# Shaping a nanobody against arsenate reductase

Target, arsenate reductase from Flavobacteriales: MKNITILHNPKCTKSRCVLDWLSQNSYQIDIKEYMKIPLSAEELKTVLRQLILKPKDILRSKEKDYIDFVRGNYNNDEELIHFMIRFPKLIERPIVLWQGGGVLARPLENLVNELQQNK

Starting nanobody: QVQLVESGGGLVQAGGSLRLSCAASGFLSSFDAMAWYRQAPGKEREWVAAIRLSEGLTRYADSVKGRFTISRDNAKNTVYLQMNSLKPEDTAVYYCNVIRFEGVFTETDYWGQGTQVTVSA

Predicted starting complex, target first:
């Protein structure tokens, strides 16, 4: 049985939907509530490399924290990553990770397709 | 001990093509991903393209999408970057990067020495 980590926000309907799907499909689930116990910048960098994405690809740029505090205040991906750790609401969710891979499970079909290939 | 050897760089006119190679001394199957980065004079190193080695998923920077193609040959332990429709803005040292994930939050990675690509107007 493959160990699955979900970067979960329980206040987000799509995040709950993905967690429910994982539970119904008998995965061993590690839940990371990144809003309560934030990721470090190094952890987020590793997550992005597993996703093969840039920080802007998982940035919720319509959030008030981005508009008020972050937009126009960074010059590179490293600086954007640090803002996303400081303001965890900026991180798009849910993100699902496993050894050597991962997906932004938005929509859920992204996760289903990836896990059917790896099952 | 992992060694990466980039090759295929050189001088080419705008509109031309080059194919970069990154050969790994170990087995590609022992790594999770490979990426190409580039660094132009006076600029920060930037991500160009990546491939997740398990399933072959590829991603590209917007500036190269449609012009560059990353691919792999597992039999030769080699990853390629096919660069078409080259522009002077593509002039840079291109670096190969391989990644092993030790867990979902930790990694070990390795870099090549780089290969120069120069695109003349």
């Amino acid at each position: 049985m493959k160990n699955i980590t979900i970067l979960h926000n329980p206040k987000c309907t799509k995040s709950r939907c993905v967690l429910d799907w994982l539970s119904q499909n008998s995965y061993q689930i590690d839940i990371k509530e990144y809003m309560k116990i934030p990721l470090s910048a190094e952890e987020l960098k590793t997550v992005l490399r597993q996703l093969i994405l840039k920080p802007k690809d998982i940035l919720r740029s319509k959030e008030k924290d981005y508009i008020d505090f972050v937009r126009g205040n960074y010059n590179n991906d490293e600086e954007l990553i640090h803002f996303m750790i400081r303001f965890p609401k900026l991180i798009e969710r849910p993100i699902v990770l496993w050894q050597g891979g991962g997906v932004l499970a938005r929509p859920l079909e992204n996760l289903v397709n990836e896990l059917q290939q790896n099952k | 001990q992992v060694q990466l050897v980039e090759s295929g760089g050189g001088l080419v006119q705008a509109g031309g093509s080059l194919r970069l190679s990154c050969a790994a001394s170990g087995f590609l199957s022992s790594f999770d991903a490979m990426a190409w980065y580039r660094q132009a004079p006076g600029k920060e190193r930037e991500w160009v393209a990546a491939i997740r080695l398990s399933e072959g998923l590829t991603r590209y920077a917007d500036s190269v999408k449609g012009r560059f193609t990353i691919s792999r040959d597992n039999a030769k332990n080699t990853v390629y970057l096919q660069m078409n429709s080259l522009k002077p803005e593509d002039t840079a040292v291109y670096y190969c990067n391989v990644i092993r994930f030790e867990g979902v939050f930790t990694e070990t990675d390795y870099w090549g020495q780089g290969t120069q690509v120069t695109v003349s107007a």

The target site includes a helix carrying Thr46, Arg49 and Gln50, strand residues Thr5, Leu7, Leu97 and Trp98, and a loop at Gln99 and Gly100. Numbering is sequential along each chain, without an antibody scheme.

All structures and outcomes here are computed predictions, untested by experiment. Each variant is compared with the incumbent, the best design so far.

## The CDR3 and CDR2 contacts

Problem: Binder Val104, in CDR3, rests against target Thr5, Leu97 and Trp98, and its backbone hydrogen-bonds to target Gln50. What does Val104 to Thr do?

Solution: The variant ranks far worse and is dropped. No reliable pose emerges. Threonine has nearly the shape of valine, so the likely cost is placing a hydroxyl against a largely nonpolar patch.

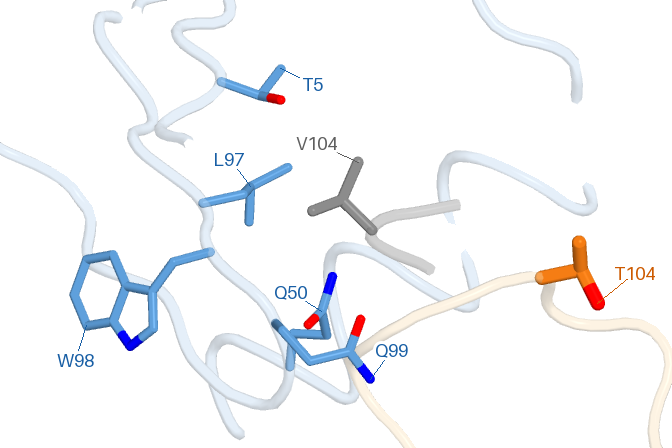
Val104 to Thr on the earlier pose, with the old side chain gray, the new one orange, and target Thr5, Gln50, Leu97 and Trp98 blue. Throughout, dashed lines are the polar contacts of just the one model drawn; the text goes by what most predictions agree on, which may be fewer bonds.

Problem: In CDR2, binder Arg52 hydrogen-bonds to the target backbone at Gln50 and Gly102, touches target Ile52 and forms a salt bridge with target Glu114. How does Arg52 to Leu fare?

Solution: The modelled interaction gets weaker, so arginine stays. The pose changes, and leucine contacts only target Ile52. Its inability to form side-chain hydrogen bonds or a salt bridge probably explains the loss.

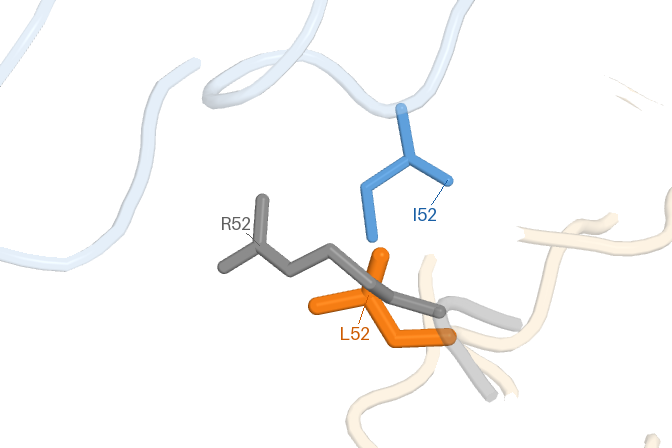
Arg52 to Leu beside target Ile52, with the old binder laid onto the new pose.

Problem: Binder Asn97, at the base of CDR3, only grazes target Arg49. What follows from Asn97 to Tyr?

Solution: The modelled interface deteriorates, and asparagine is retained. The binder cannot be placed with confidence; perhaps the ring needs more room than this position offers.

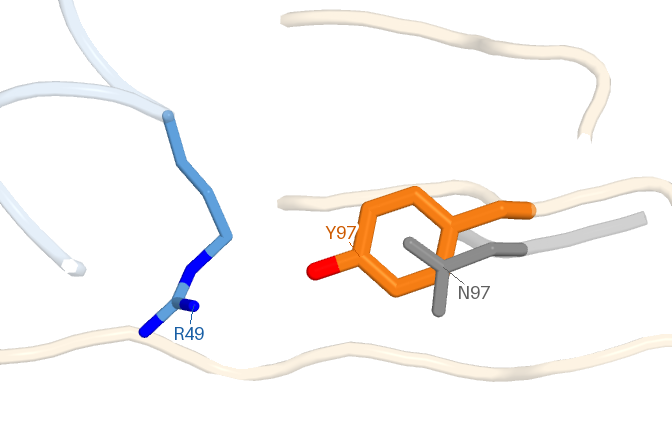
Asn97 to Tyr near target Arg49.

## The CDR1 edge

Problem: Binder Phe31 has no consistent target contact. What is the effect of Phe31 to Thr?

Solution: This variant ranks better and becomes the incumbent. Thr31 lies against target Gln99, while binder Asp32 loses contact with target Gly100. A small polar residue may suit the glutamine better than a phenyl ring does.

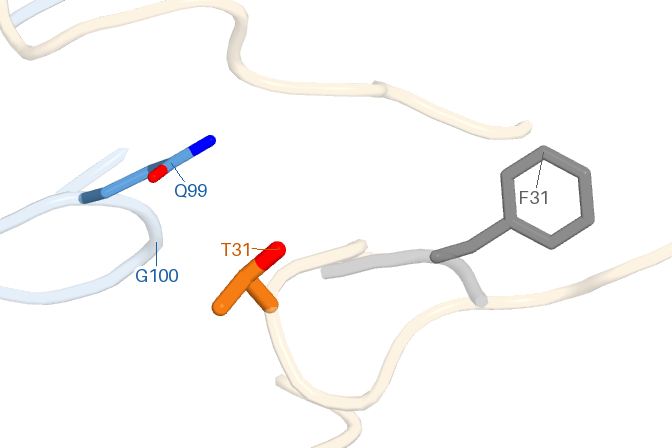
Phe31 to Thr near target Gln99 and Gly100, with the old binder laid onto the new pose.

Problem: Nearby, binder Ala33 also lacks a steady partner. How does Ala33 to Asn compare?

Solution: The modelled interface improves, and Asn33 is carried forward with Thr31. It hydrogen-bonds to the backbone of target Arg49. Meanwhile, binder Arg52 leaves target Ile52, and binder Arg59 loses a salt bridge to target Asp57. A polar group near the target backbone plausibly helps.

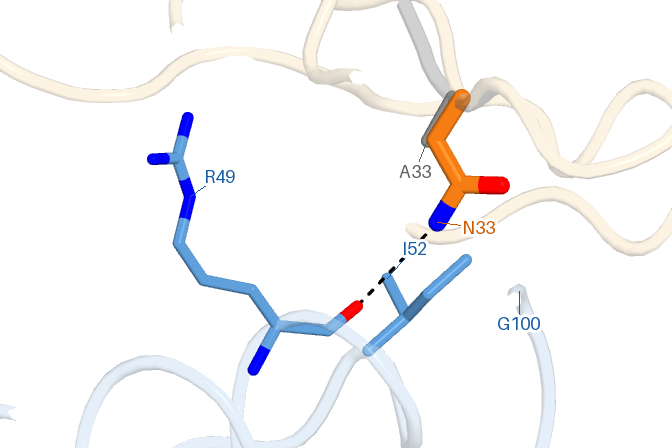
Ala33 to Asn with target Arg49, Ile52 and Gly100.

## The CDR3 tip

Problem: Binder Phe105 nestles among target Thr5, Leu7, Leu39, Glu43 and Val47. What happens with Phe105 to Ser?

Solution: The modelled interaction gets much weaker, and the incumbent stands. There is no trustworthy pose to inspect, but serine is presumably too small and polar to cover this mostly hydrophobic surface.

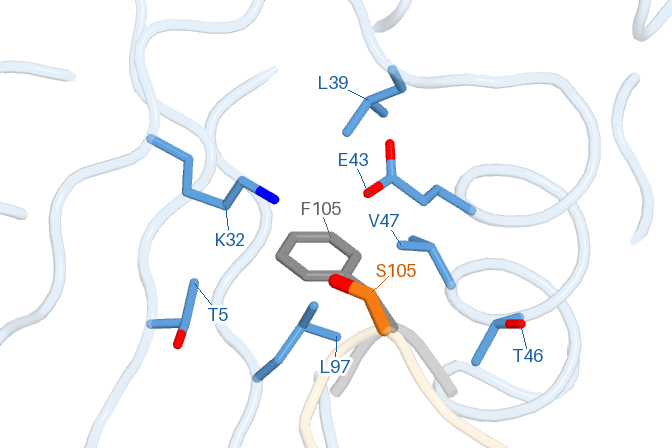
Phe105 to Ser among target Thr5, Leu39, Glu43 and Val47.

Problem: Binder Val104 still meets target Thr5, Leu97, Trp98 and Gln50. What does Val104 to His bring?

Solution: It ranks far worse and is discarded. His104 holds no steady contact, and binder Phe101 loses target Gln99 and Gly100, although binder Phe105 gains target Leu97. Together with the threonine result, this suggests that the position needs a compact, nonpolar side chain.

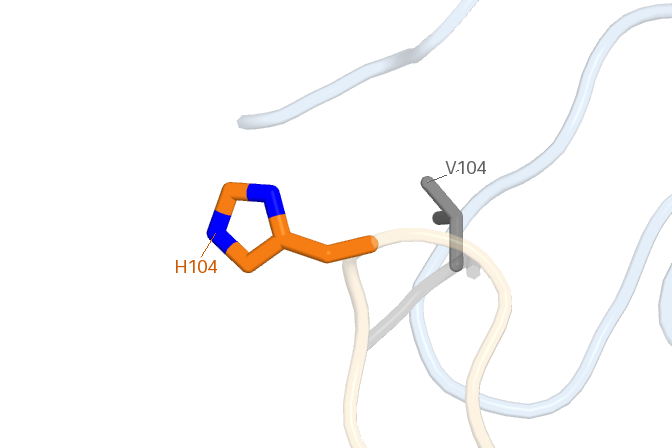
Val104 to His, with the old binder laid onto the new pose and no target residue near enough to draw.

Problem: Binder Phe101 lies against target Thr46, Arg49, Gln50 and Gly100, and its backbone hydrogen-bonds to target Gln99. How does Phe101 to Val turn out?

Solution: The modelled interface deteriorates sharply, so phenylalanine remains. The variant's pose is uncertain. Valine is hydrophobic too, but probably too short to span the gap between the target's helix and loop.

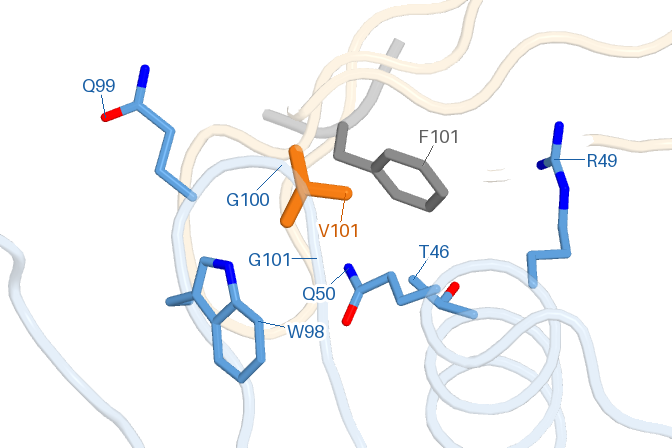
Phe101 to Val with target Thr46, Arg49, Gln50, Gln99 and Gly100.

## Around the target helix and loop

Problem: Binder Asn33 hydrogen-bonds to the backbone of target Arg49. Where does Asn33 to Ser rank?

Solution: It ranks about the same, and Asn33 stays. Serine makes no lasting target contact, so that hydrogen bond appears dispensable, and the contacts do not fully explain the earlier gain over alanine.

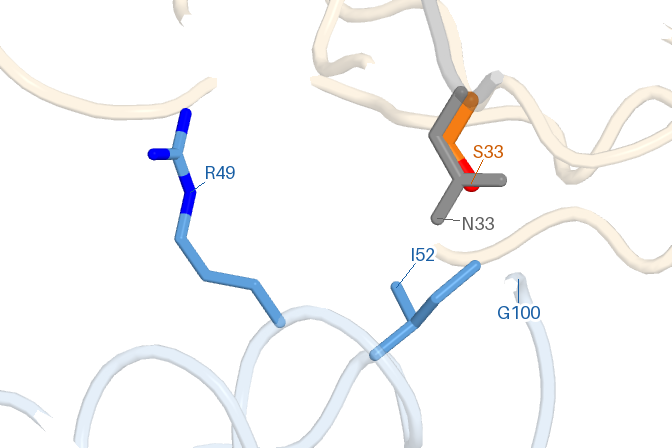
Asn33 to Ser with target Arg49, Ile52 and Gly100.

Problem: In CDR3, binder Glu107 leans on target Thr46 and Arg49, with a hydrogen bond to the former and a salt bridge to the latter. What comes of Glu107 to Trp?

Solution: The modelled interaction gets weaker, and the substitution is set aside. Tryptophan only packs against target Thr46, and binder Phe105 loses target Leu7. The bulky ring may disturb the seating of the CDR3 tip.

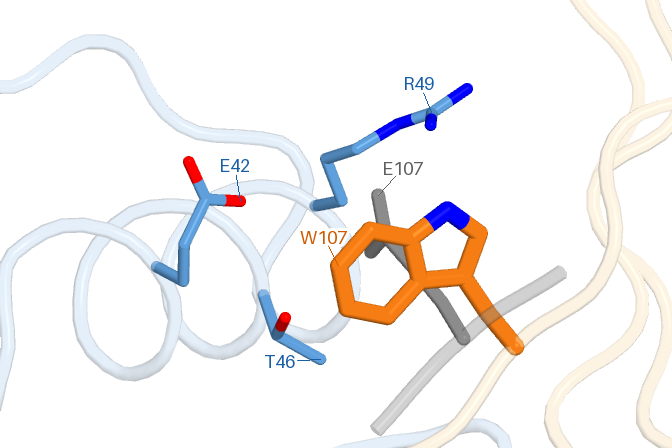
Glu107 to Trp beside target Glu42, Thr46 and Arg49.

Problem: Binder Ser54, in CDR2, makes no regular contact with the target. What does Ser54 to Asp do?

Solution: The variant ranks worse, leaving serine in place. Aspartate finds no partner either, so contacts do not explain the result. Added negative charge might be unwelcome, since binder Glu55 already lies close to target Glu114.

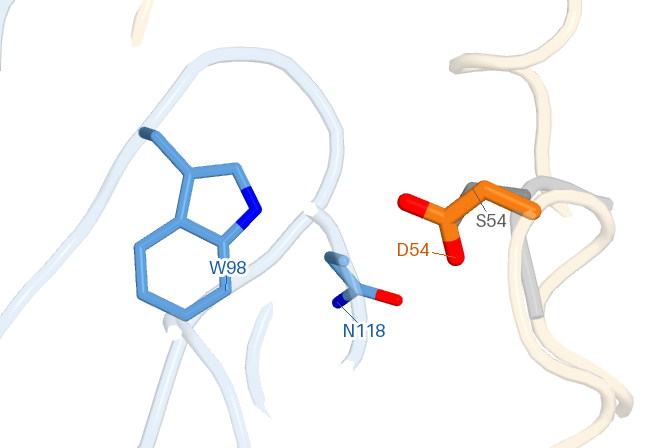
Ser54 to Asp with target Trp98 and Asn118.

Problem: Binder Thr31 touches target Gln99. How does Thr31 to Trp compare?

Solution: The modelled interface deteriorates, and Thr31 is kept. Tryptophan touches the same glutamine and gains no other partner. With phenylalanine also ranking below threonine, this edge seems to disfavor large aromatic rings.

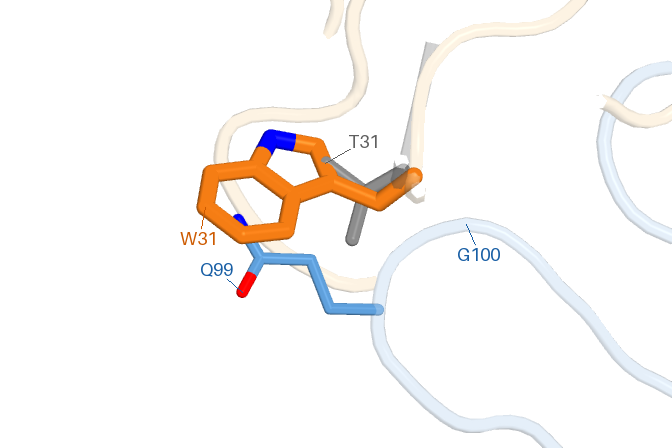
Thr31 to Trp near target Gln99 and Gly100.

Problem: Binder Phe101 spans target Thr46, Arg49, Gln50 and Gly100, with its backbone bonded to target Gln99. What is the effect of Phe101 to Tyr?

Solution: Tyrosine ranks worse and is not adopted. It adds hydrogen bonds to the target backbone at Arg49 and Gln50 and keeps the other contacts, except for packing against that arginine. Accommodating the hydroxyl may cost more in ring placement and lost hydration than the bonds repay.

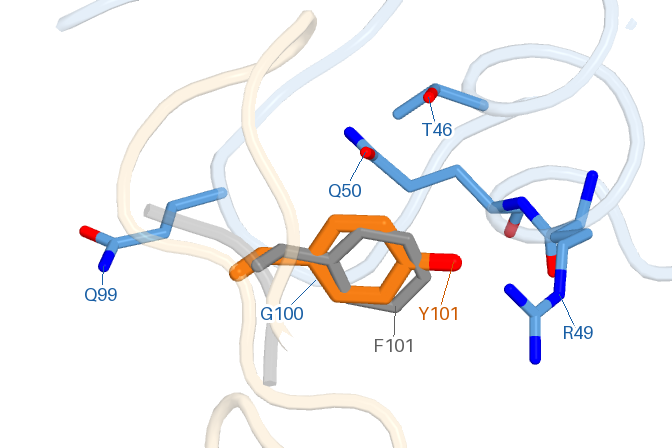
Phe101 to Tyr with target Thr46, Arg49, Gln50, Gln99 and Gly100.

## The CDR3 flank and CDR2

Problem: Binder Thr106 just brushes target Thr46. What follows from Thr106 to Leu?

Solution: The modelled interaction is essentially unchanged, and the incumbent stands. Leucine makes the same marginal contact, suggesting that this side chain contributes little.

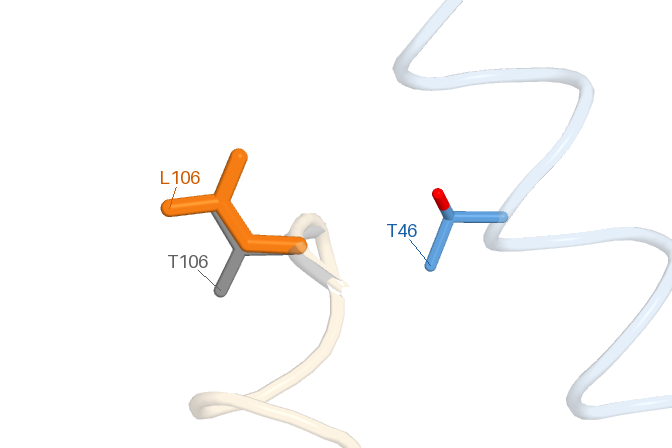
Thr106 to Leu near target Thr46.

Problem: Binder Glu107 still hydrogen-bonds to target Thr46 and pairs with target Arg49. How does Glu107 to Ser fare?

Solution: The modelled interaction gets stronger, and Ser107 joins the incumbent. Serine only skims target Thr46 and has no salt bridge, so its contacts do not explain the gain. Given the tryptophan result, a small side chain may let the loop settle more comfortably.

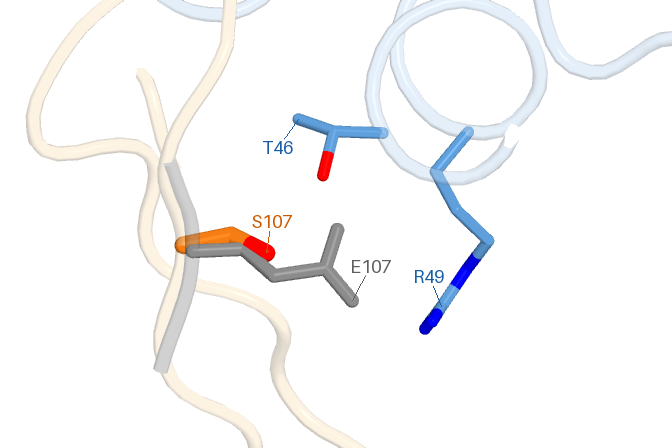
Glu107 to Ser beside target Thr46 and Arg49.

Problem: Binder Arg52 now touches target Gly101, while retaining its bonds to target Gln50, Gly102 and Glu114. What does Arg52 to Leu do in this background?

Solution: The modelled interface deteriorates greatly, and arginine stays. Leucine again reaches only target Ile52. A loss in both backgrounds supports the inference that arginine's reach and polar bonds matter here.

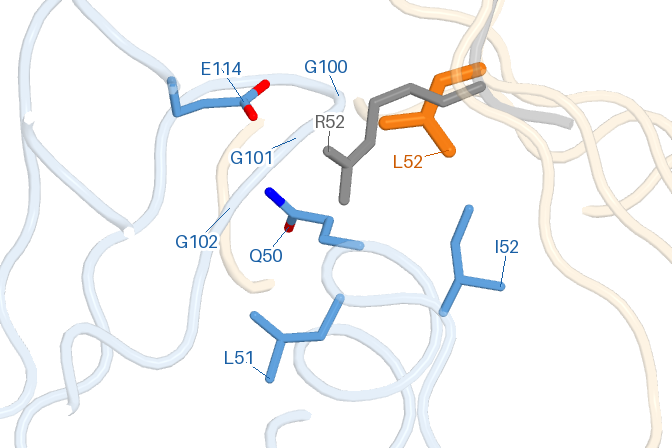
Arg52 to Leu with target Gln50, Ile52, Gly101, Gly102 and Glu114.

## The whole interface

The best design combines Phe31 to Thr, Ala33 to Asn and Glu107 to Ser, and ranks far better than the start, with a confidently predicted interface.

Its sequence: QVQLVESGGGLVQAGGSLRLSCAASGFLSSTDNMAWYRQAPGKEREWVAAIRLSEGLTRYADSVKGRFTISRDNAKNTVYLQMNSLKPEDTAVYYCNVIRFEGVFTSTDYWGQGTQVTVSA

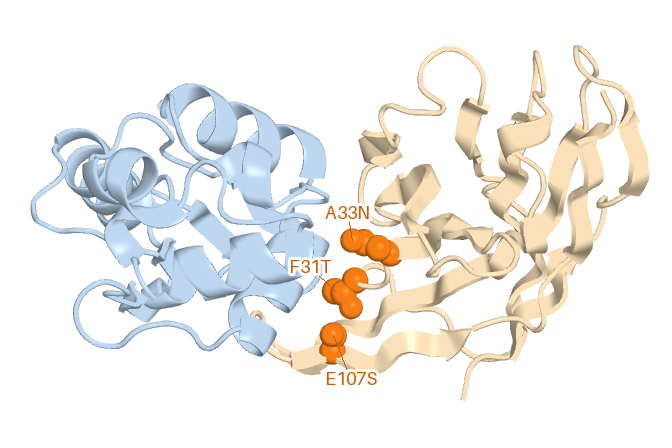
The final complex, with the target pale blue, the binder pale orange and the substituted side chains as orange spheres.

The predictions favor a hydrophobic CDR3 tip on the binder: Phe101 between the target's helix and loop, Val104 against target Leu97 and Trp98, and Phe105 against target Leu7, Leu39 and Val47. They also favor the long, positive binder Arg52, which reaches the target backbone and target Glu114. In the final model, target Arg49 takes hydrogen bonds from binder Tyr37 and Asn97 and a salt bridge from binder Asp109, though of these only position 97 is probed by a variant.

Around this core, small polar side chains rank best at binder positions 31, 33 and 107, while 106 accepts threonine or leucine. The predictions disfavor shrinking the tip's phenylalanines or making the tip more polar, as well as leucine at 52, aspartate at 54, and bulky aromatic rings at 31, 97 or 107.